The target is a cation transporter from Bacteroidaceae.

Target sequence: MSTEINNIILTSTISETISILQSGGANACCNSIDKATGLILDLKVENEVSADDIISVISDLRIVSSMIKKLAPQEEGGEQ

Starting minibinder: MDEEKRERILRQLKEGQDKAEELMEEYEGSPLYIILLMFYILFRALRRLFILFPGIEPDEMEDIVEGPVELYNKFYDRNFS

Predicted starting complex, target first:
Amino acid sequence: MSTEINNIILTSTISETISILQSGGANACCNSIDKATGLILDLKVENEVSADDIISVISDLRIVSSMIKKLAPQEEGGEQ
Amino acid sequence: MDEEKRERILRQLKEGQDKAEELMEEYEGSPLYIILLMFYILFRALRRLFILFPGIEPDEMEDIVEGPVELYNKFYDRNFS
Repeated sequence: MSTEINNIILTSTISETISILQSGGANACCNSIDKATGLILDLKVENEVSADDIISVISDLRIVSSMIKKLAPQEEGGEQ
Repeated sequence: MDEEKRERILRQLKEGQDKAEELMEEYEGSPLYIILLMFYILFRALRRLFILFPGIEPDEMEDIVEGPVELYNKFYDRNFS
């Protein structure tokens, strides 16, 4: 049921943010997260960082990536 | 020396983290809350990454934060400025 007559104004603020994400912001952010994750994996051989700290950072990055994908689903390439 | 760039990037992330947290408190219950939470977690995670791994080159730090910072600034300007 898509009855959008009521409270449409309340959702327009979110639509503006989603538009920014869909115009390339989500991809840019996810690319940055991928780079950050790659650095953690490459640098974890250095033995000055605890596993708990590494897991905490990776967990947060994965949470953000998931939130971005839910807010602005993006598909690259051909039609599905 | 690129230490000044590193400190500038860390300051940017801290400022974004603190502002997002402040706005989360103000906008609890708003649809904007989840987006602010997203930025808060993102800036906290990136800042912590750079603190935990001080060997990351500042140019690489800048490359990583560029997208998130630009996205946050557009979001902020659209909704709060």

All structures and binding outcomes here are computed predictions, not measurements.

## Variant 1: Along helix 2

With L32F+M38I+L42I+A45W, predicted binding drops sharply. In the starting design, binder L32 touches target T13, while M38, L42 and A45 meet the target's hydrophobic L61, V64, M67 and I68. The variant has no reliable docked arrangement to inspect, though tryptophan may be too large for the alanine's space.

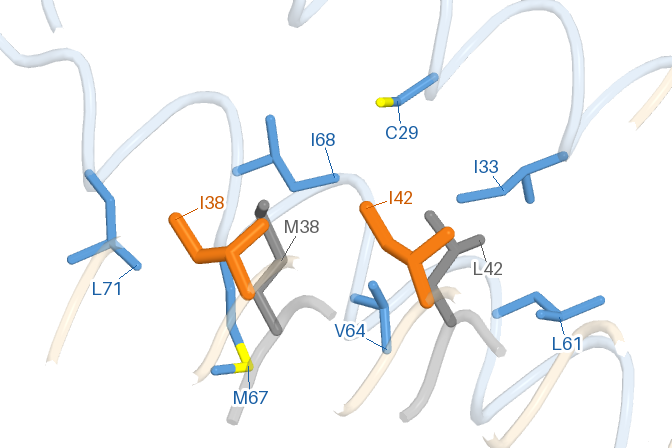
M38I and L42I near target V64, M67 and I68, with old side chains gray, new ones orange and target residues blue. Only one of the repeated predictions is pictured each time, with dashes for its possible hydrogen bonds; the description keeps to bonds found in a majority of the models.

## Variant 2: Adding arginines

Following L37R+I41R+L49I+F53M, the binder is expected to hold less tightly than the starting design. R41 forms a salt bridge with target D60, but R37 loses target M67. I49 trades target A36 for V57, and M53 gives up target V49 and I54 while gaining I40. The lost hydrophobic contacts may outweigh the new charge pair.

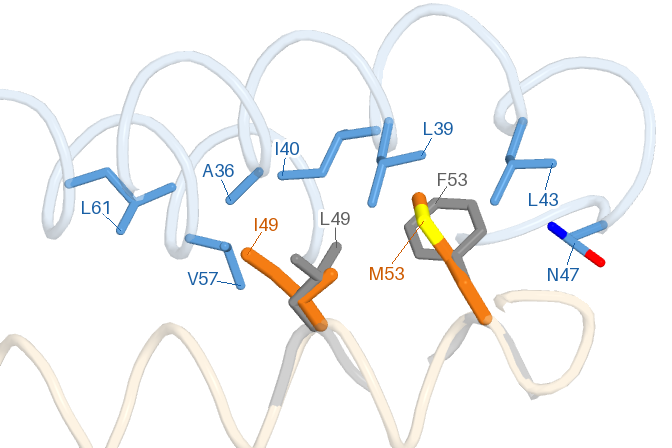
F53M and L49I near target A36, I40, L43 and V57.

## Variant 3: Two rings and a leucine

I41Y+L71F+R78L makes for a stronger predicted binder. Y41 lies against target D60 and I63, where isoleucine met D60 and V64. F71 keeps target L21, G25 and C29 and adds I20, while L78 shifts from target I20 to T17, retaining E16. The rings plausibly cover nonpolar surface better, though no mutation is isolated. All three are carried forward.

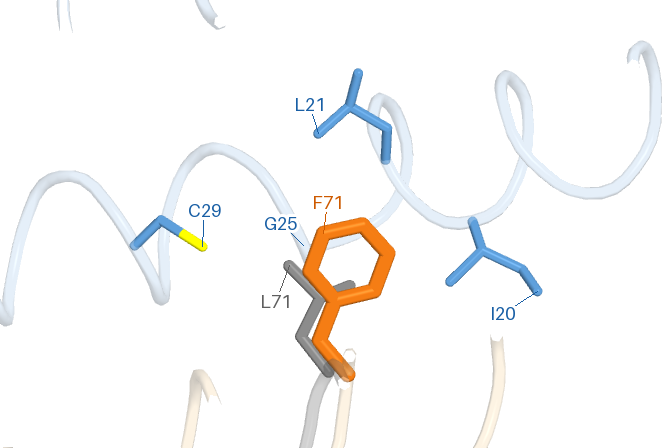
Binder L71F beside target I20, L21, G25 and C29.

## Variant 4: Around the start of helix 2

When E28P+I34M+I35M+L37Q is modeled on that new design, the complex is stabilized. M34 reaches target K70 and L71 instead of M67, and M35 adds target L71 while keeping T17. Q37 still touches target M67, and loop position 28 has no lasting contact before or after. Methionine's flexible reach may be what helps. All four mutations are kept.

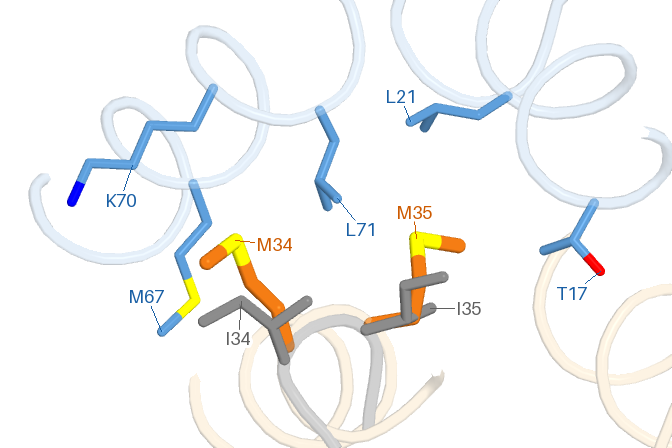
I35M and I34M near target T17, M67, K70 and L71.

## Variant 5: One ring, three polar residues

The M38F+F53K+P68S+L78R variant is predicted to bind far less avidly than the best design so far. F38 spreads across more of the target, and S68 hydrogen-bonds to target S32. However, K53 abandons target N47, V49 and I54 and pairs with E46, while R78 leaves target E16 and T17 for I20. Putting a charge in the loop's hydrophobic position is one plausible cost.

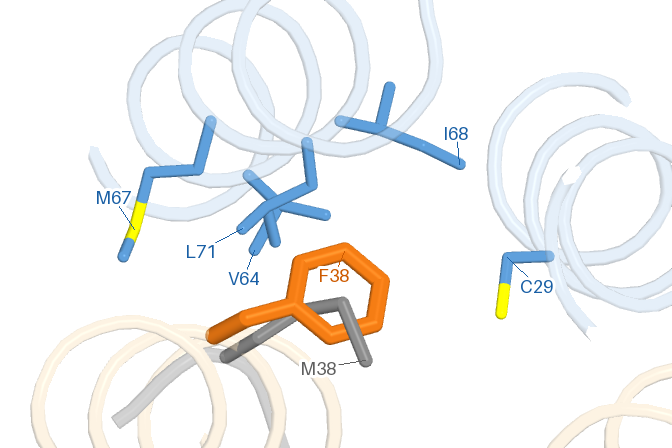
M38F among target C29, V64, M67, I68 and L71.

## Variant 6: Moving rings and charges

In the L42F+R44F+F71K variant, computed recognition of the target is much poorer. F42 adds target S32, but F44 merely grazes target D60, where arginine made a salt bridge. K71 loses target L21 and C29. Both swaps look mismatched: a nonpolar ring faces an acid, and a charge faces a nonpolar patch.

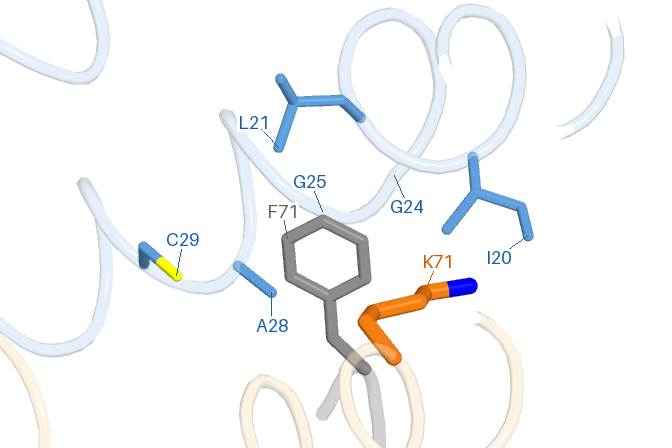
F71K near target I20, L21, G25 and C29.

## Variant 7: Around the loop after helix 2

With L52F+F53L+I56T, predicted binding stays about level. F52 adds target V57, while L53 keeps target L43 and N47 but exchanges V49 and I54 for L39. T56 loses target L43. Gains and losses may cancel, with leucine preserving the hydrophobic character of position 53. These mutations are not kept.

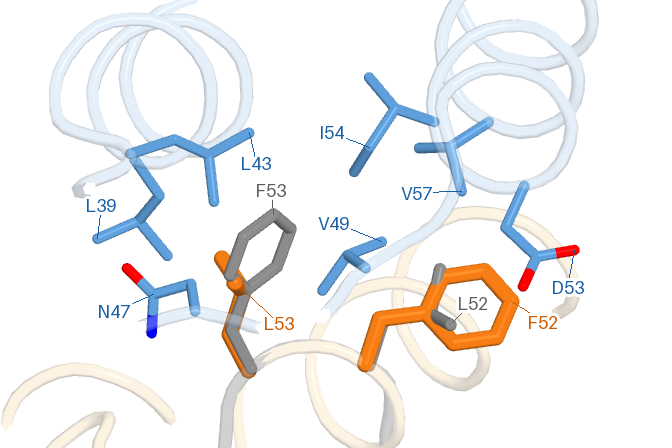
F53L and L52F near target L43, V49, I54 and V57.

## Variant 8: Helices 1 and 3

Following G16K+F75M+D77E, the binder is expected to grip more tightly. M75 touches target T17 as phenylalanine did, and binder positions 16 and 77 make no persistent target contact in either form. Elsewhere, binder P68 gains target C29, K74 gains target I20, and N79 hydrogen-bonds to target T13. The mutated residues' own contacts don't explain the gain. This becomes the best design so far.

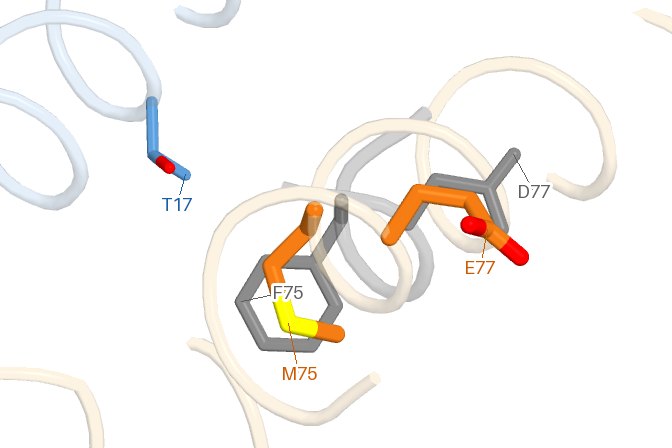
F75M and D77E, shown with target T17.

## Variant 9: Relocating an arginine

Y41R+R44P+L52F+I56L leaves a weaker predicted binder. R41 picks up a salt bridge to target D60 as position 44 loses its own. F52 again adds target V57, and L56 loses target L43. Proline may also strain helix 2, since it cannot donate a backbone hydrogen bond.

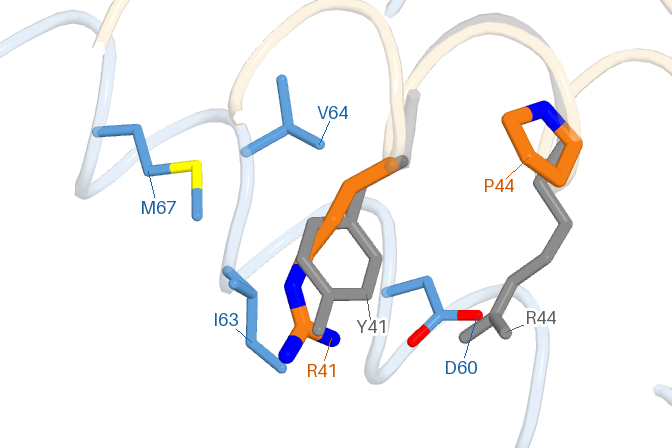
Y41R and R44P near target D60, I63 and M67.

## Variant 10: Isoleucines and a charge reversal

When Y41I+E60R+L78I is modeled, the complex is destabilized. I41 returns to target D60 and V64, leaving I63. R60 adds a salt bridge to target D42, and I78 adds target T13. Those gains may not make up for replacing the tyrosine and leucine introduced in variant 3.

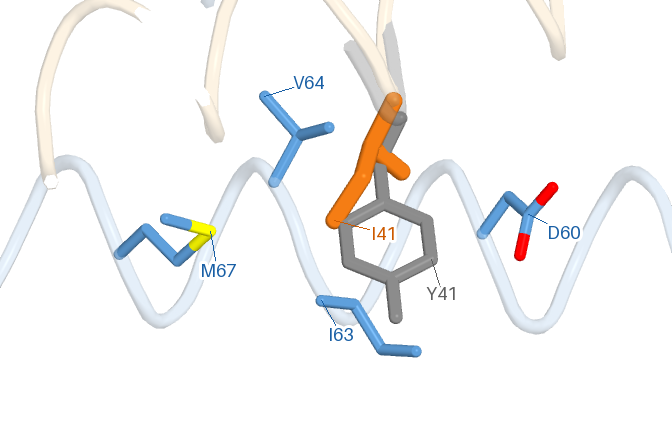
Y41I near target D60, I63 and V64.

## Variant 11: Positions 41, 63 and 68

The Y41V+D63E+P68L variant is expected to bind much less avidly. V41 touches target D60, I63 and V64, but binder E63 loses the aspartate's salt bridge to target K35. L68 only skims target A28, C29 and S32, where proline sat closely. This stretch of helix 3 seems sensitive to side-chain length and shape.

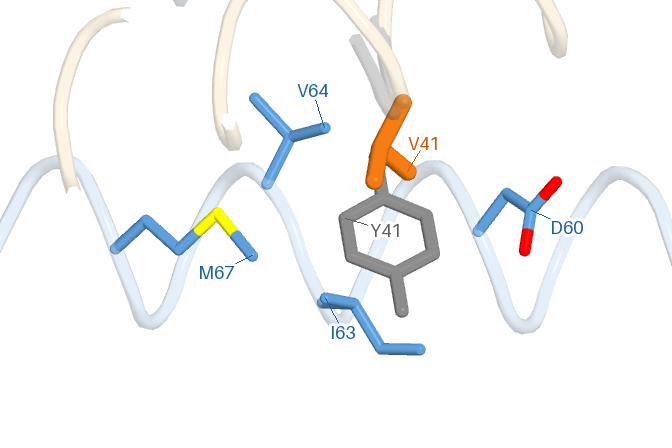
Y41V beside target D60, I63 and V64.

## Variant 12: Positions 31, 45 and 64

In the P31T+A45L+I64Q variant, predicted recognition is far poorer. T31 adds target I8 and a hydrogen bond to the backbone of target I9, and L45 extends beyond target L61 to V57 and D60. Q64 retains its backbone hydrogen bond to target S32 but loses target L39. Crowding at 45 or polarity at 64 could be responsible.

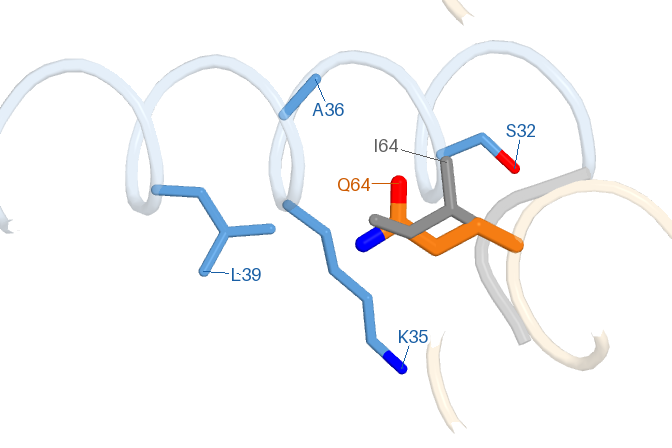
I64Q near target S32, K35 and L39.

## Variant 13: Reshaping nonpolar side chains

With L49P+I64L+L78A, computed binding falls steeply. P49 trades target A36 for V57, L64 loses target L39 while gaining A36, and A78 no longer reaches target E16. The salt bridge from binder R44 to target D60 also disappears, perhaps because proline distorts helix 2.

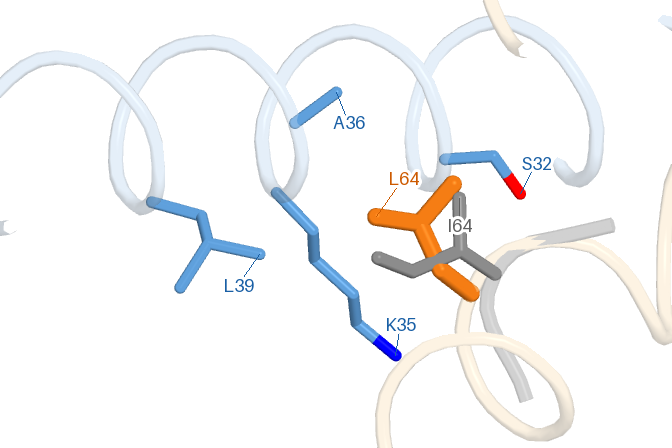
I64L near target S32, K35, A36 and L39.

## Variant 14: Aromatics and an aspartate

Following L32Y+F53D+F71W, the binder is predicted to hold less tightly. Y32 adds target T13, but binder D53 retains only target L43 from the phenylalanine's patch. W71 swaps target L21 for G24. Aspartate probably suits its nonpolar surroundings poorly, and the larger ring at 71 may not settle as well.

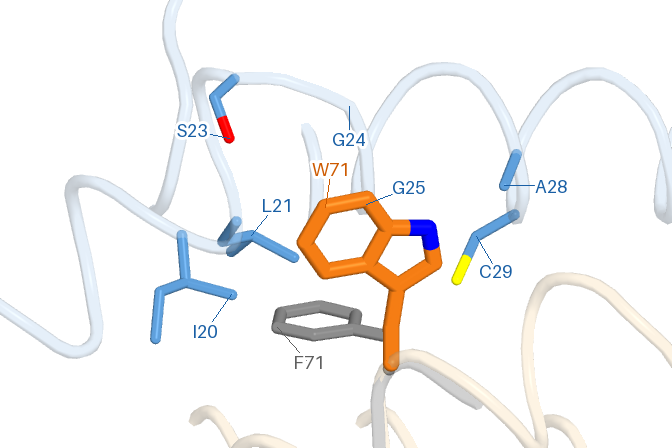
F71W near target I20, L21, G24 and G25.

## Variant 15: Phenylalanines and charges

L52F+F53E+K74F+L78K yields a much weaker binder in the model. F52 adds target V57, and F74 keeps target I20. E53 hydrogen-bonds to target N47 but loses V49 and I54, while K78 forms a salt bridge with target E16. The polar links apparently fail to replace hydrophobic packing.

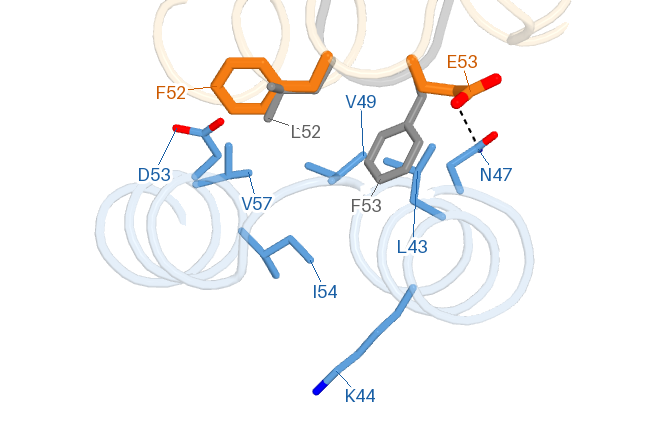
L52F and F53E near target L43, N47, V49 and V57.

## Variant 16: The end of helix 3

When F71Q+L78R+N79S is modeled, the complex is strongly destabilized. Q71 keeps target G25 but loses I20 and L21. R78 pairs with target E16, and S79 keeps the hydrogen bond to target T17 but not T13. Losing the ring's hydrophobic contacts probably contributes.

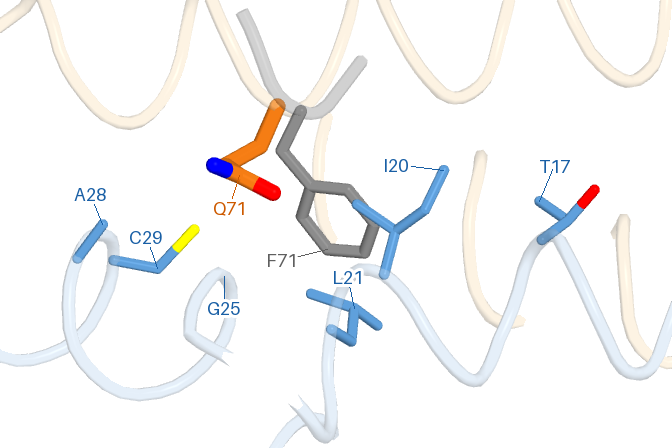
F71Q near target I20, L21 and G25.

## Variant 17: Valines and methionines

The Q37V+Y41V+L49M+G67M variant is predicted to bind less avidly. V37 keeps target M67, M49 adds target L39, and the new methionine at binder position 67 rests on target A28. But V41 leaves target I63 for D60 and V64, and binder M34 loses target K70 and L71. Valine's low helix propensity may play a part.

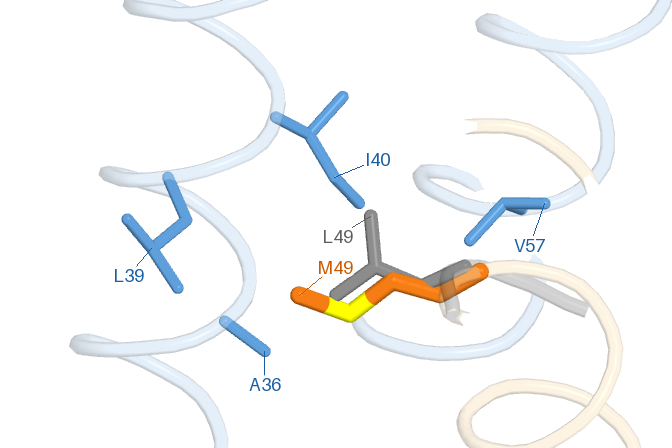
L49M near target A36, L39 and I40.

## Variant 18: Hydroxyls and an amide

In the R48T+P68N+F71Y variant, modeled recognition is far poorer than in the best design so far. T48 touches target V57 but forfeits arginine's hydrogen bond to target S56 and salt bridge to D60. Y71 slips off target L21 toward G24 and A28. New hydrogen bonds from N68 to target C29 and S32 apparently do not compensate.

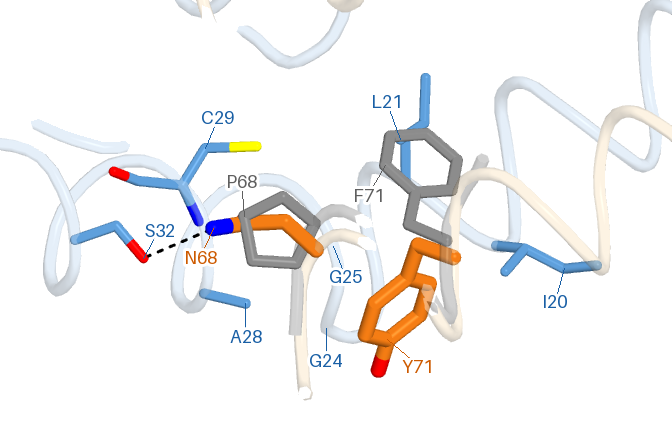
F71Y and P68N near target L21, G25, C29 and S32.

## What this target wants

The best design overall is variant 8, predicted to bind far better than the start. It combines I41Y+L71F+R78L, E28P+I34M+I35M+L37Q and G16K+F75M+D77E.

Final sequence: MDEEKRERILRQLKEKQDKAEELMEEYPGSPLYMMLQMFYYLFRALRRLFILFPGIEPDEMEDIVEGPVEFYNKMYELNFS

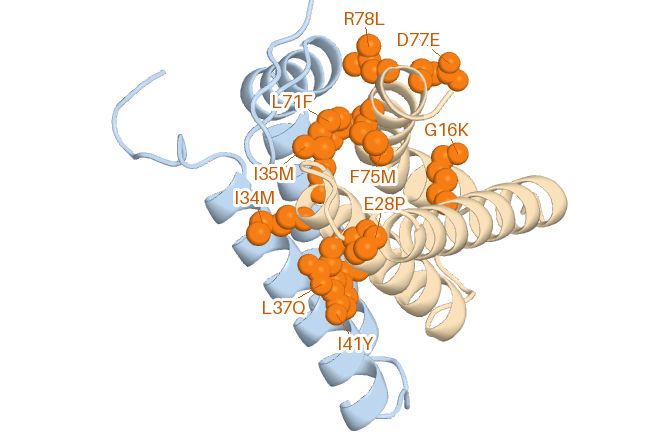
The final complex, with the target pale blue, the binder pale orange and side chains that differ from the start as orange spheres.

The predictions favor a broad hydrophobic face on binder helices 2 and 3. Because mutations always come in groups, each position's preference is an inference. F71 covers target I20 and L21, and every later replacement loses L21. Y41 meets target I63, and flexible methionines at 34, 35 and 38 line the target surface around T17, L21, M67 and L71. Position 53 seems to need phenylalanine or perhaps leucine against target L43, with binder L49 and I64 covering target A36, L39 and I40. Compact A45 and P68 are favored, as is leucine at 78.

The favored polar contacts link binder R44 and R48 to target D60, binder D63 to target K35, and binder N79 to target T13 and T17.

The predictions argue against charge at 53, polar or oversized residues at 71, bulk at 45, and proline at 44 or 49. Variants that gain a salt bridge or hydrogen bond while giving up hydrophobic side chains at the interface repeatedly fare worse.